# Editing a nanobody against a Lachnospiraceae Hpt domain

Let me begin with a methionine. It sat in a loop between helices of our target, an Hpt domain-containing protein from Lachnospiraceae, and side chains of the starting nanobody gathered around it. Every structure and outcome I describe was computed, with no binding experiment behind it.

The target sequence: MTEEMKRELEQAGIRTEQALERFMGNEMLLERFLKKFLDDPNYGKLMKAMEEGDPKRAFEAAHTLKGVAGNLSMEPLMDAAGRITEALRKDRWEEAEALKPRIRAVYEETAGALKRIF

The starting nanobody: EVQLVESGGGLVQPGGSLRLSCAASGRLSNALQMGWFRQAPGKGRELVASISAGDGTTYYPDSVEGRFTISRDNAKRMVYLQMNSLRAEDTAVYYCAALILLSELFPTDYWGQGTQVTVSS

Predicted complex (target, then binder):
Amino acid sequence: MTEEMKRELEQAGIRTEQALERFMGNEMLLERFLKKFLDDPNYGKLMKAMEEGDPKRAFEAAHTLKGVAGNLSMEPLMDAAGRITEALRKDRWEEAEALKPRIRAVYEETAGALKRIF
Amino acid sequence: EVQLVESGGGLVQPGGSLRLSCAASGRLSNALQMGWFRQAPGKGRELVASISAGDGTTYYPDSVEGRFTISRDNAKRMVYLQMNSLRAEDTAVYYCAALILLSELFPTDYWGQGTQVTVSS
Repeated sequence: MTEEMKRELEQAGIRTEQALERFMGNEMLLERFLKKFLDDPNYGKLMKAMEEGDPKRAFEAAHTLKGVAGNLSMEPLMDAAGRITEALRKDRWEEAEALKPRIRAVYEETAGALKRIF
Repeated sequence: EVQLVESGGGLVQPGGSLRLSCAASGRLSNALQMGWFRQAPGKGRELVASISAGDGTTYYPDSVEGRFTISRDNAKRMVYLQMNSLRAEDTAVYYCAALILLSELFPTDYWGQGTQVTVSS
């Protein structure tokens, strides 16, 4: 990865040094997983489950999305997905619904940056 | 399940050499990366070498580059760390680690128990 690509990832909230440590210094491997994130279905599953009023599927998607974002050090997305996960864990559906605009904005920023870079 | 067992640690004088071995067992077909970390007392754990399970590309931080060499033997399921020109600051517990792909986007790290390396006069 170029220094320009790393700077753009950092501007999108992806902590590249932390992620690289998790991938044992292998930048090509990190890049591979960042590209694969664009095909991750869990954001779409979360939005669909919330539209359909299905708290169980919404929880599963949010929890998985949090894990995927955490593995890639996508801190804003990990935090947004985590907040929805905790709201759903507590059966606070209205709280989870109120968090949708935040996760949409964060997801679009993160995915948008990846699309521009890759 | 993946298990990693390190060996080869010990006491060595400055300038000396040691070869660490890591015996890996279990499901390794989905391994992505293997490596060695070290942790000195009171410090965080740091990467010292890694090798790609795919094409064998290696990585070394500046602190050990030119002195340490990672290699592996897939037939024997072994990963090695050759440490040359050892210095007092290389004193640490050394851990073998593996990054295994368990599901599409969930790489999972596995760790050995560690082996002590002490570099002292």

I number residues sequentially along each chain, without an antibody scheme. That methionine was the target's M24, met by binder Q33 in CDR1, S50 in CDR2, and F37 and L47 in the framework. The binder's CDR3 lay across the neighbouring helices, against target F23, F33 and V68. Each step edited the best design so far, which I call the baseline.

1. L32->W, within the binder's CDR1, was predicted to disfavor binding. Leucine had rested against target L29 and F33, whereas tryptophan kept L29 but traded F33 for target R32. I infer that the large ring fitted this hydrophobic patch less well. The starting design remained the baseline.

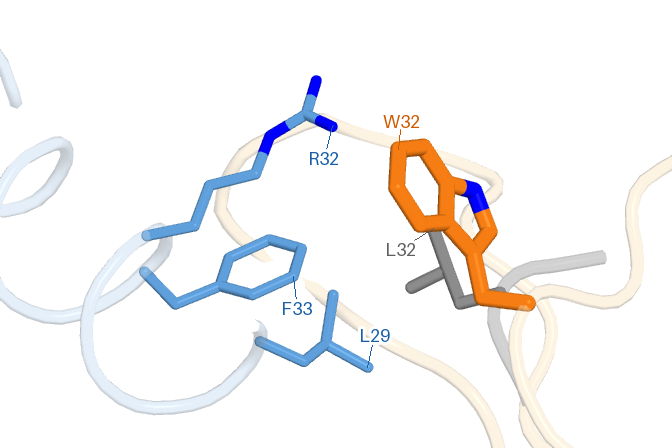
Binder L32->W beside target L29, R32 and F33, with the old side chain gray, the new one orange and target residues blue. Dashes in these pictures mark polar contacts in a single prediction; the description keeps to bonds found in a majority of the models.

2. Carrying P107->I in CDR3, the modelled complex appeared more stable than the baseline. Proline had touched target F23 and F33; isoleucine held both and also reached target R22 and N71. Its branched hydrocarbon probably filled the space beside the aromatic rings more completely. This edit was carried forward.

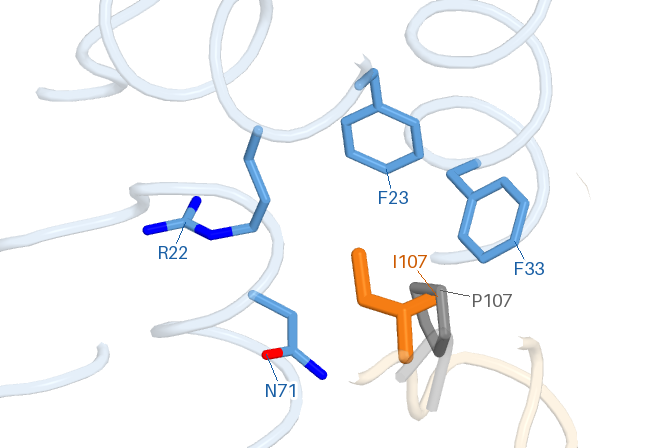
Binder P107->I among target R22, F23, F33 and N71.

3. For predicted binding, S50->D + Y59->F in CDR2 was severely detrimental. Serine had hydrogen-bonded to the backbone of target M24, and tyrosine, in this baseline, to target N26. The variant could not be placed reliably, so I have no new contacts to read. Burying a charge beside the methionine or losing the tyrosine hydroxyl could each have been costly. Neither edit was kept.

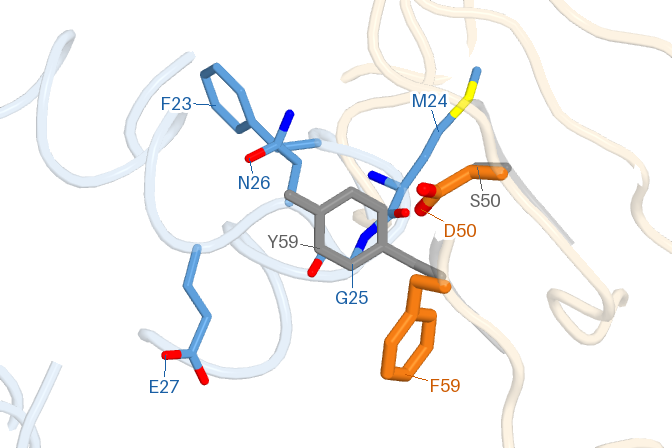
Binder S50->D + Y59->F laid onto the baseline pose, beside target M24, G25 and N26.

4. The way I read the prediction, E104->V + I107->Q in CDR3 was a loss for binding. Position 104 lost its backbone hydrogen bond to target K36, with valine only grazing K36 and F33. Glutamine let go of target R22 and F23, and a backbone bond to target N71 passed from binder L105 to Q107. A polar side chain may have suited the aromatic patch poorly, though the pair obscured the cause. The baseline stood.

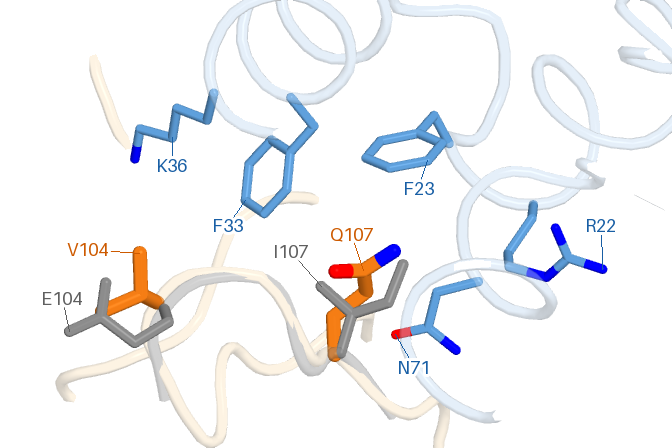
Binder E104->V + I107->Q with target R22, F23, F33, K36 and N71.

5. L99->F + L105->D in CDR3 likely made the nanobody a far looser binder, by prediction. Binder L99 had leaned on target F23, while L105 had lain against target F33, K36, F37, D40 and V68. No trustworthy arrangement emerged for the variant, and it was dropped. Aspartate among hydrophobic groups and near another acid seemed a plausible cause, as did crowding by phenylalanine.

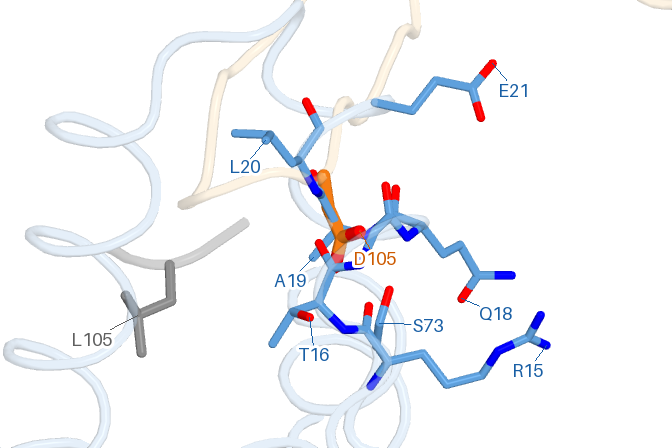
Binder L105->D laid onto the baseline pose, with target R15 through E21 and S73 drawn.

6. With L32->W + Y59->F, the binder's computed engagement with the target faded sharply. Tryptophan again exchanged target F33 for R32, and phenylalanine stayed against target G25 and N26 without the hydrogen bond. Farther off, binder F106 left target T64 and V68, and binder E104 lost its bond to target K36. The disturbance thus seemed to spread into CDR3, and the baseline was unchanged.

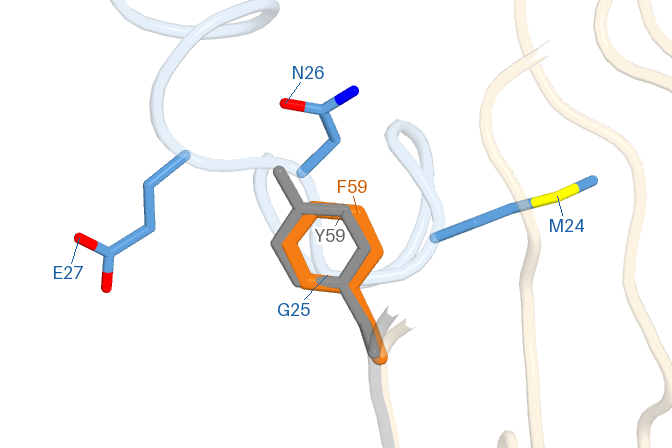
Binder Y59->F beside target M24, G25, N26 and E27.

7. T57->I + S103->R, in CDR2 and CDR3, had a roughly neutral influence on predicted binding. Neither position held a lasting contact with the target before or after, which probably explained the tolerance. Binder E104 lost its backbone bond to target K36 at no evident cost. The pair was not adopted.

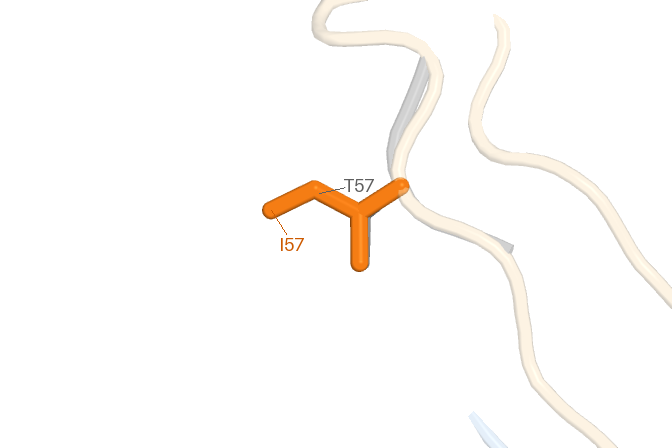
Binder T57->I, with no target residue near enough to draw.

8. Carrying S52->R + F106->V, in CDR2 and CDR3, the modelled complex appeared far less stable than the baseline. Phenylalanine had covered target T64, G67 and V68, but valine merely brushed V68 and N71. Arginine skimmed target N26, as serine had, along with M28. I suspect that packing was lost with little in return, and both edits were discarded.

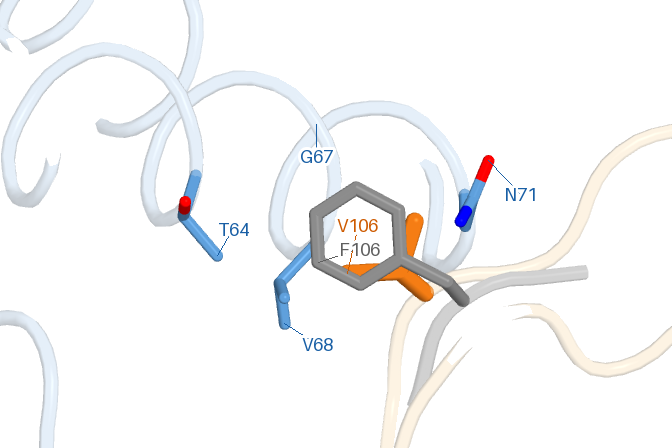
Binder F106->V against target T64, G67, V68 and N71.

9. For computed binding, L32->R + I107->V was detrimental. Arginine gave up leucine's hydrophobic contacts and brought a positive charge close to the target's own R32, probably a repulsive pairing. Valine kept target R22, F23 and F33 and made a backbone bond to N71. Other contacts shifted both ways, with binder L105 losing target F33 and its bond to N71. The baseline stayed.

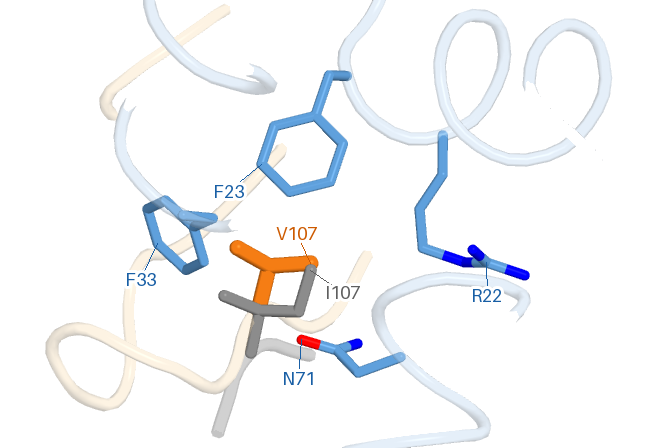
Binder I107->V among target R22, F23, F33 and N71.

10. As I read the model, S52->D + F106->T was a non-event for binding. Threonine, like valine earlier, made only glancing contact with target V68 and N71. Aspartate, however, turned serine's faint touch on target N26 into a hydrogen bond. That bond may have offset the lost packing, but neither edit was tried alone, and neither was kept.

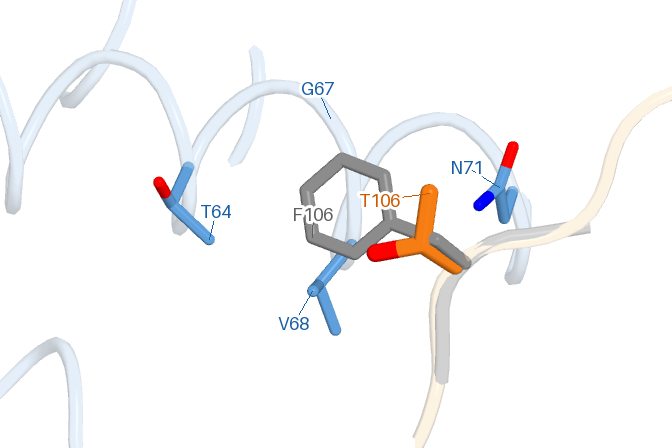
Binder F106->T against target T64, G67, V68 and N71.

11. S50->I + Y59->I was predicted to make the nanobody a much looser binder. Both hydroxyls that had served the target loop, at the M24 backbone and at N26, were removed, and the variant found no dependable position. As in step 3, both sites changed together, so I could not apportion the loss. The baseline held.

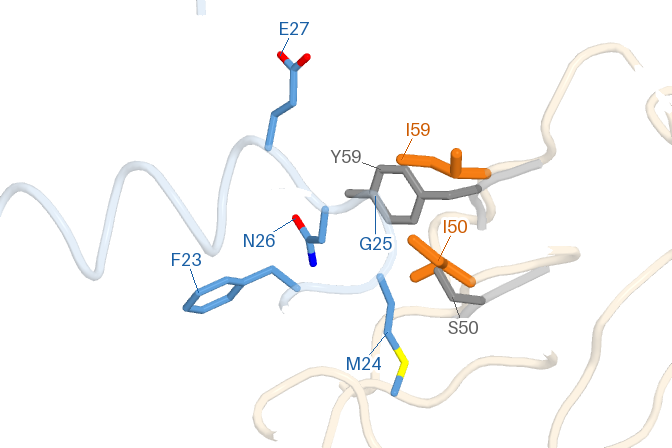
Binder S50->I + Y59->I laid onto the baseline pose, beside target M24, G25 and N26.

12. The A98->E variant's predicted engagement faded drastically. Alanine, at the start of CDR3, had only just reached target M24, and with glutamate the binding geometry became uncertain. I infer that a longer, charged side chain was hard to accommodate beside the methionine. Alanine stayed.

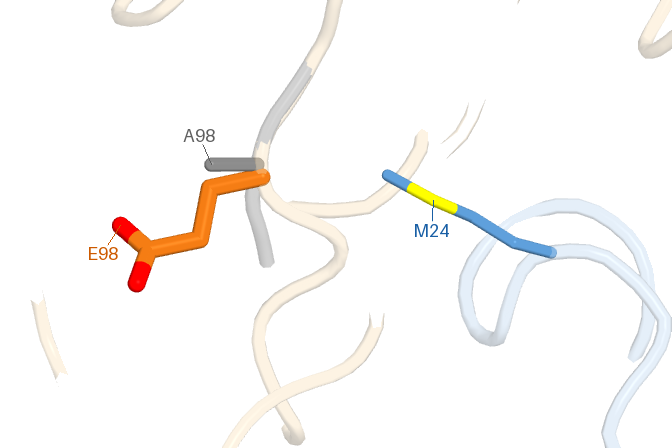
Binder A98->E laid onto the baseline pose, next to target M24.

13. S103->R + F106->L within CDR3 favored binding in the prediction. Leucine retained target G67 and V68 while giving up T64, which arginine, unlike serine, lightly touched. Binder I107 gained a backbone hydrogen bond to target N71, and E104 lost its own to target K36. Since the arginine had appeared in a neutral pair in step 7, I suspect leucine helped the loop settle, though nothing isolated it. Both edits entered the baseline.

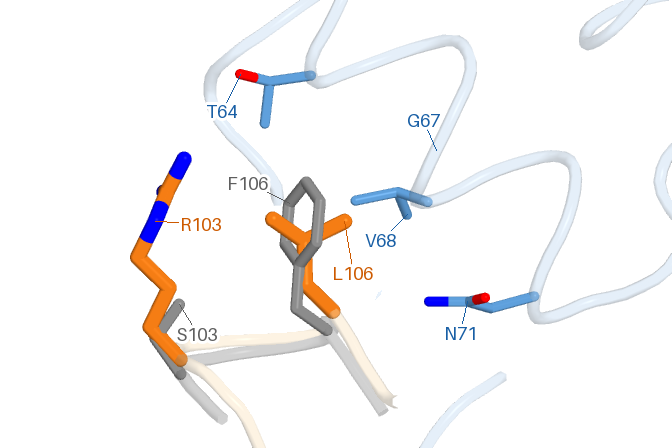
Binder S103->R + F106->L with target T64, G67, V68 and N71.

14. Carrying E104->G + D109->T in CDR3, the computed complex appeared more stable than the baseline. Glutamate had by now sat near target D40, acid beside acid, whereas glycine made no persistent contact. Threonine grazed target M24, which aspartate had not. Binder L106 picked up target T64, while binder L32 slipped off target L29. Relief of repulsion seemed plausible, but the credit belonged to the pair, and both were carried forward.

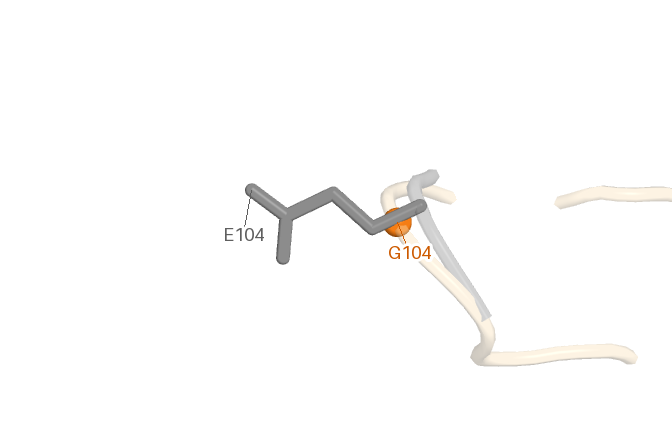
Binder E104->G, with no target residue within drawing distance.

15. For predicted binding, L106->A was detrimental. Leucine had spanned target T64, G67 and V68; alanine scarcely reached N71, and binder I107 lost its backbone bond there. Binder Y59 regained its bond to target N26, which was not enough. A methyl group probably covered too little of the flat helix surface around the glycine, so leucine remained.

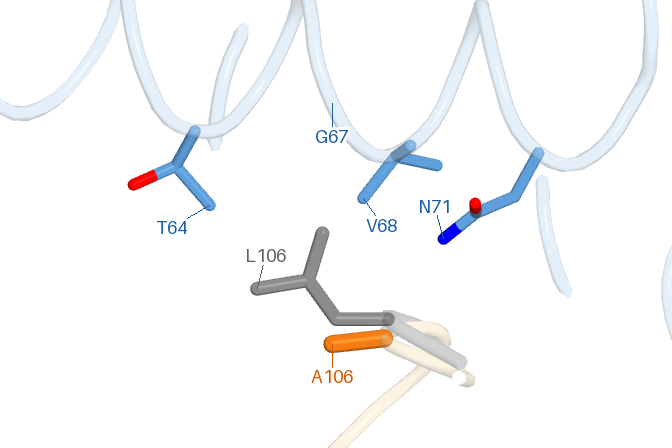
Binder L106->A against target T64, G67, V68 and N71.

16. The way I saw it, S50->D + L105->F was a heavy loss for predicted binding. The edits replaced the serine bonded to target M24 and the leucine nestled among target F33, F37 and V68, and left no credible pose. Aspartate at 50 had accompanied the same result in step 3, making it my main suspect without clearing phenylalanine. Both were dropped.

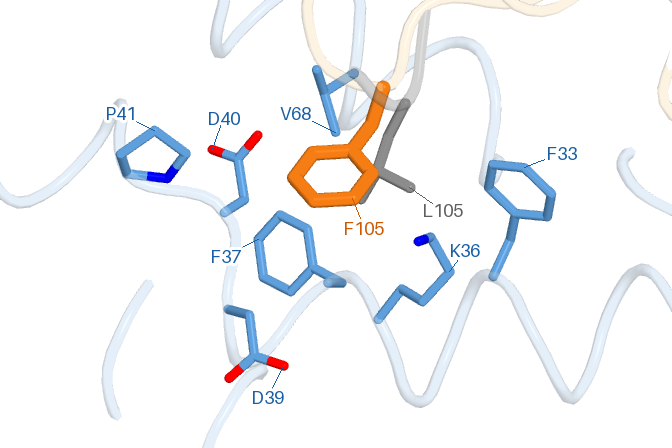
Binder L105->F laid onto the baseline pose, near target F33, K36, F37, D40 and V68.

17. L32->Q left the binder neither tighter nor looser in the model. Leucine had by then rested only on target F33, and glutamine lightly brushed L29 and F33. This position apparently tolerated an uncharged side chain of moderate size, but the baseline kept leucine.

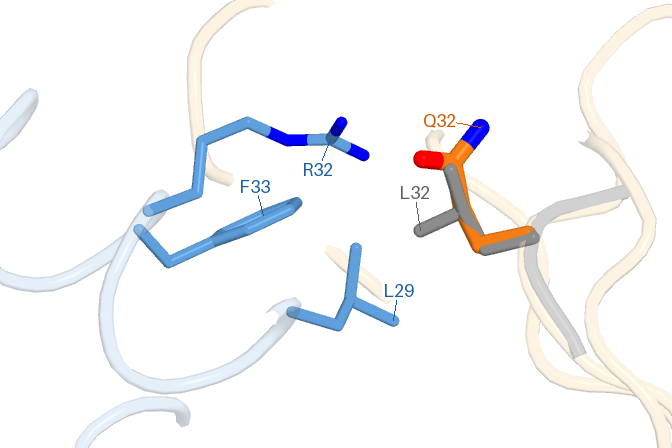
Binder L32->Q beside target L29, R32 and F33.

18. The A98->F + L105->W variant's expected engagement faded. Phenylalanine, like alanine, hardly met target M24. Tryptophan kept target F33, K36 and D40 but lost F37 and V68, while binder Y59 recovered its bond to target N26. The indole may have been too broad to sit where leucine had, though the edits were not separated. Neither was retained.

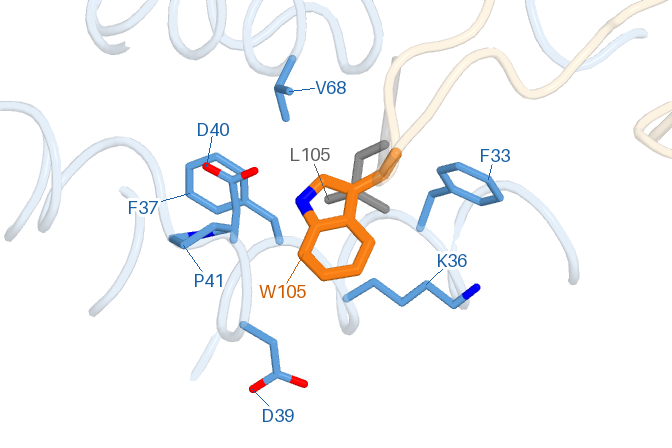
Binder L105->W near target F33, K36, F37, D40 and V68.

The best design overall came from step 14 and carried S103->R + E104->G + F106->L + P107->I + D109->T, all in CDR3. It was predicted to bind far better than the start, with a confidently modelled interface.

Its sequence: EVQLVESGGGLVQPGGSLRLSCAASGRLSNALQMGWFRQAPGKGRELVASISAGDGTTYYPDSVEGRFTISRDNAKRMVYLQMNSLRAEDTAVYYCAALILLRGLLITTYWGQGTQVTVSS

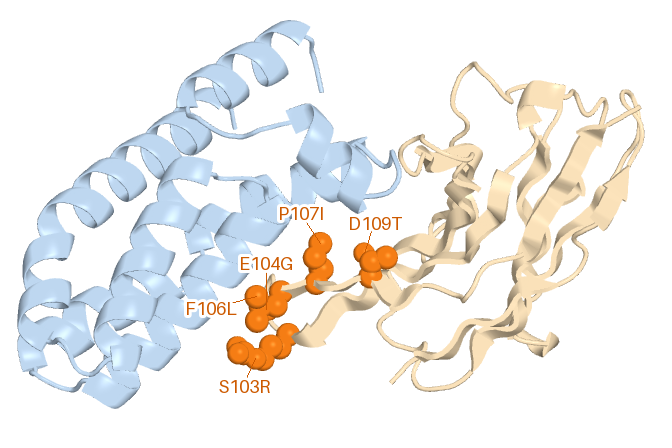
The whole final complex, with the target pale blue, the binder pale orange and side chains that differ from the start as orange spheres.

So what did this target want? Around its M24 loop, the predictions favored the original binder residues: a small hydroxyl at S50 for the backbone, Q33 bonding to target N26, Y59 against target G25, and hydrophobic F37 and L47 beside the methionine, with a small A98 nearby.

Across the target's helices, they favored medium-sized aliphatic side chains. Binder L99 and L101 met target F23 and F33, I107 bridged both rings while its backbone bonded to target N71, L105 reached target F37 and V68, and L106 covered target T64 and G67. A smaller residue at 106 broke even only alongside a new hydrogen bond from binder D52.

Finally, the predictions argued against glutamate at binder position 98 and tryptophan at 32. With less certainty, because the edits came in pairs, they also argued against acids at 50 or 105, large rings at 105, and like charges facing target R32 or D40.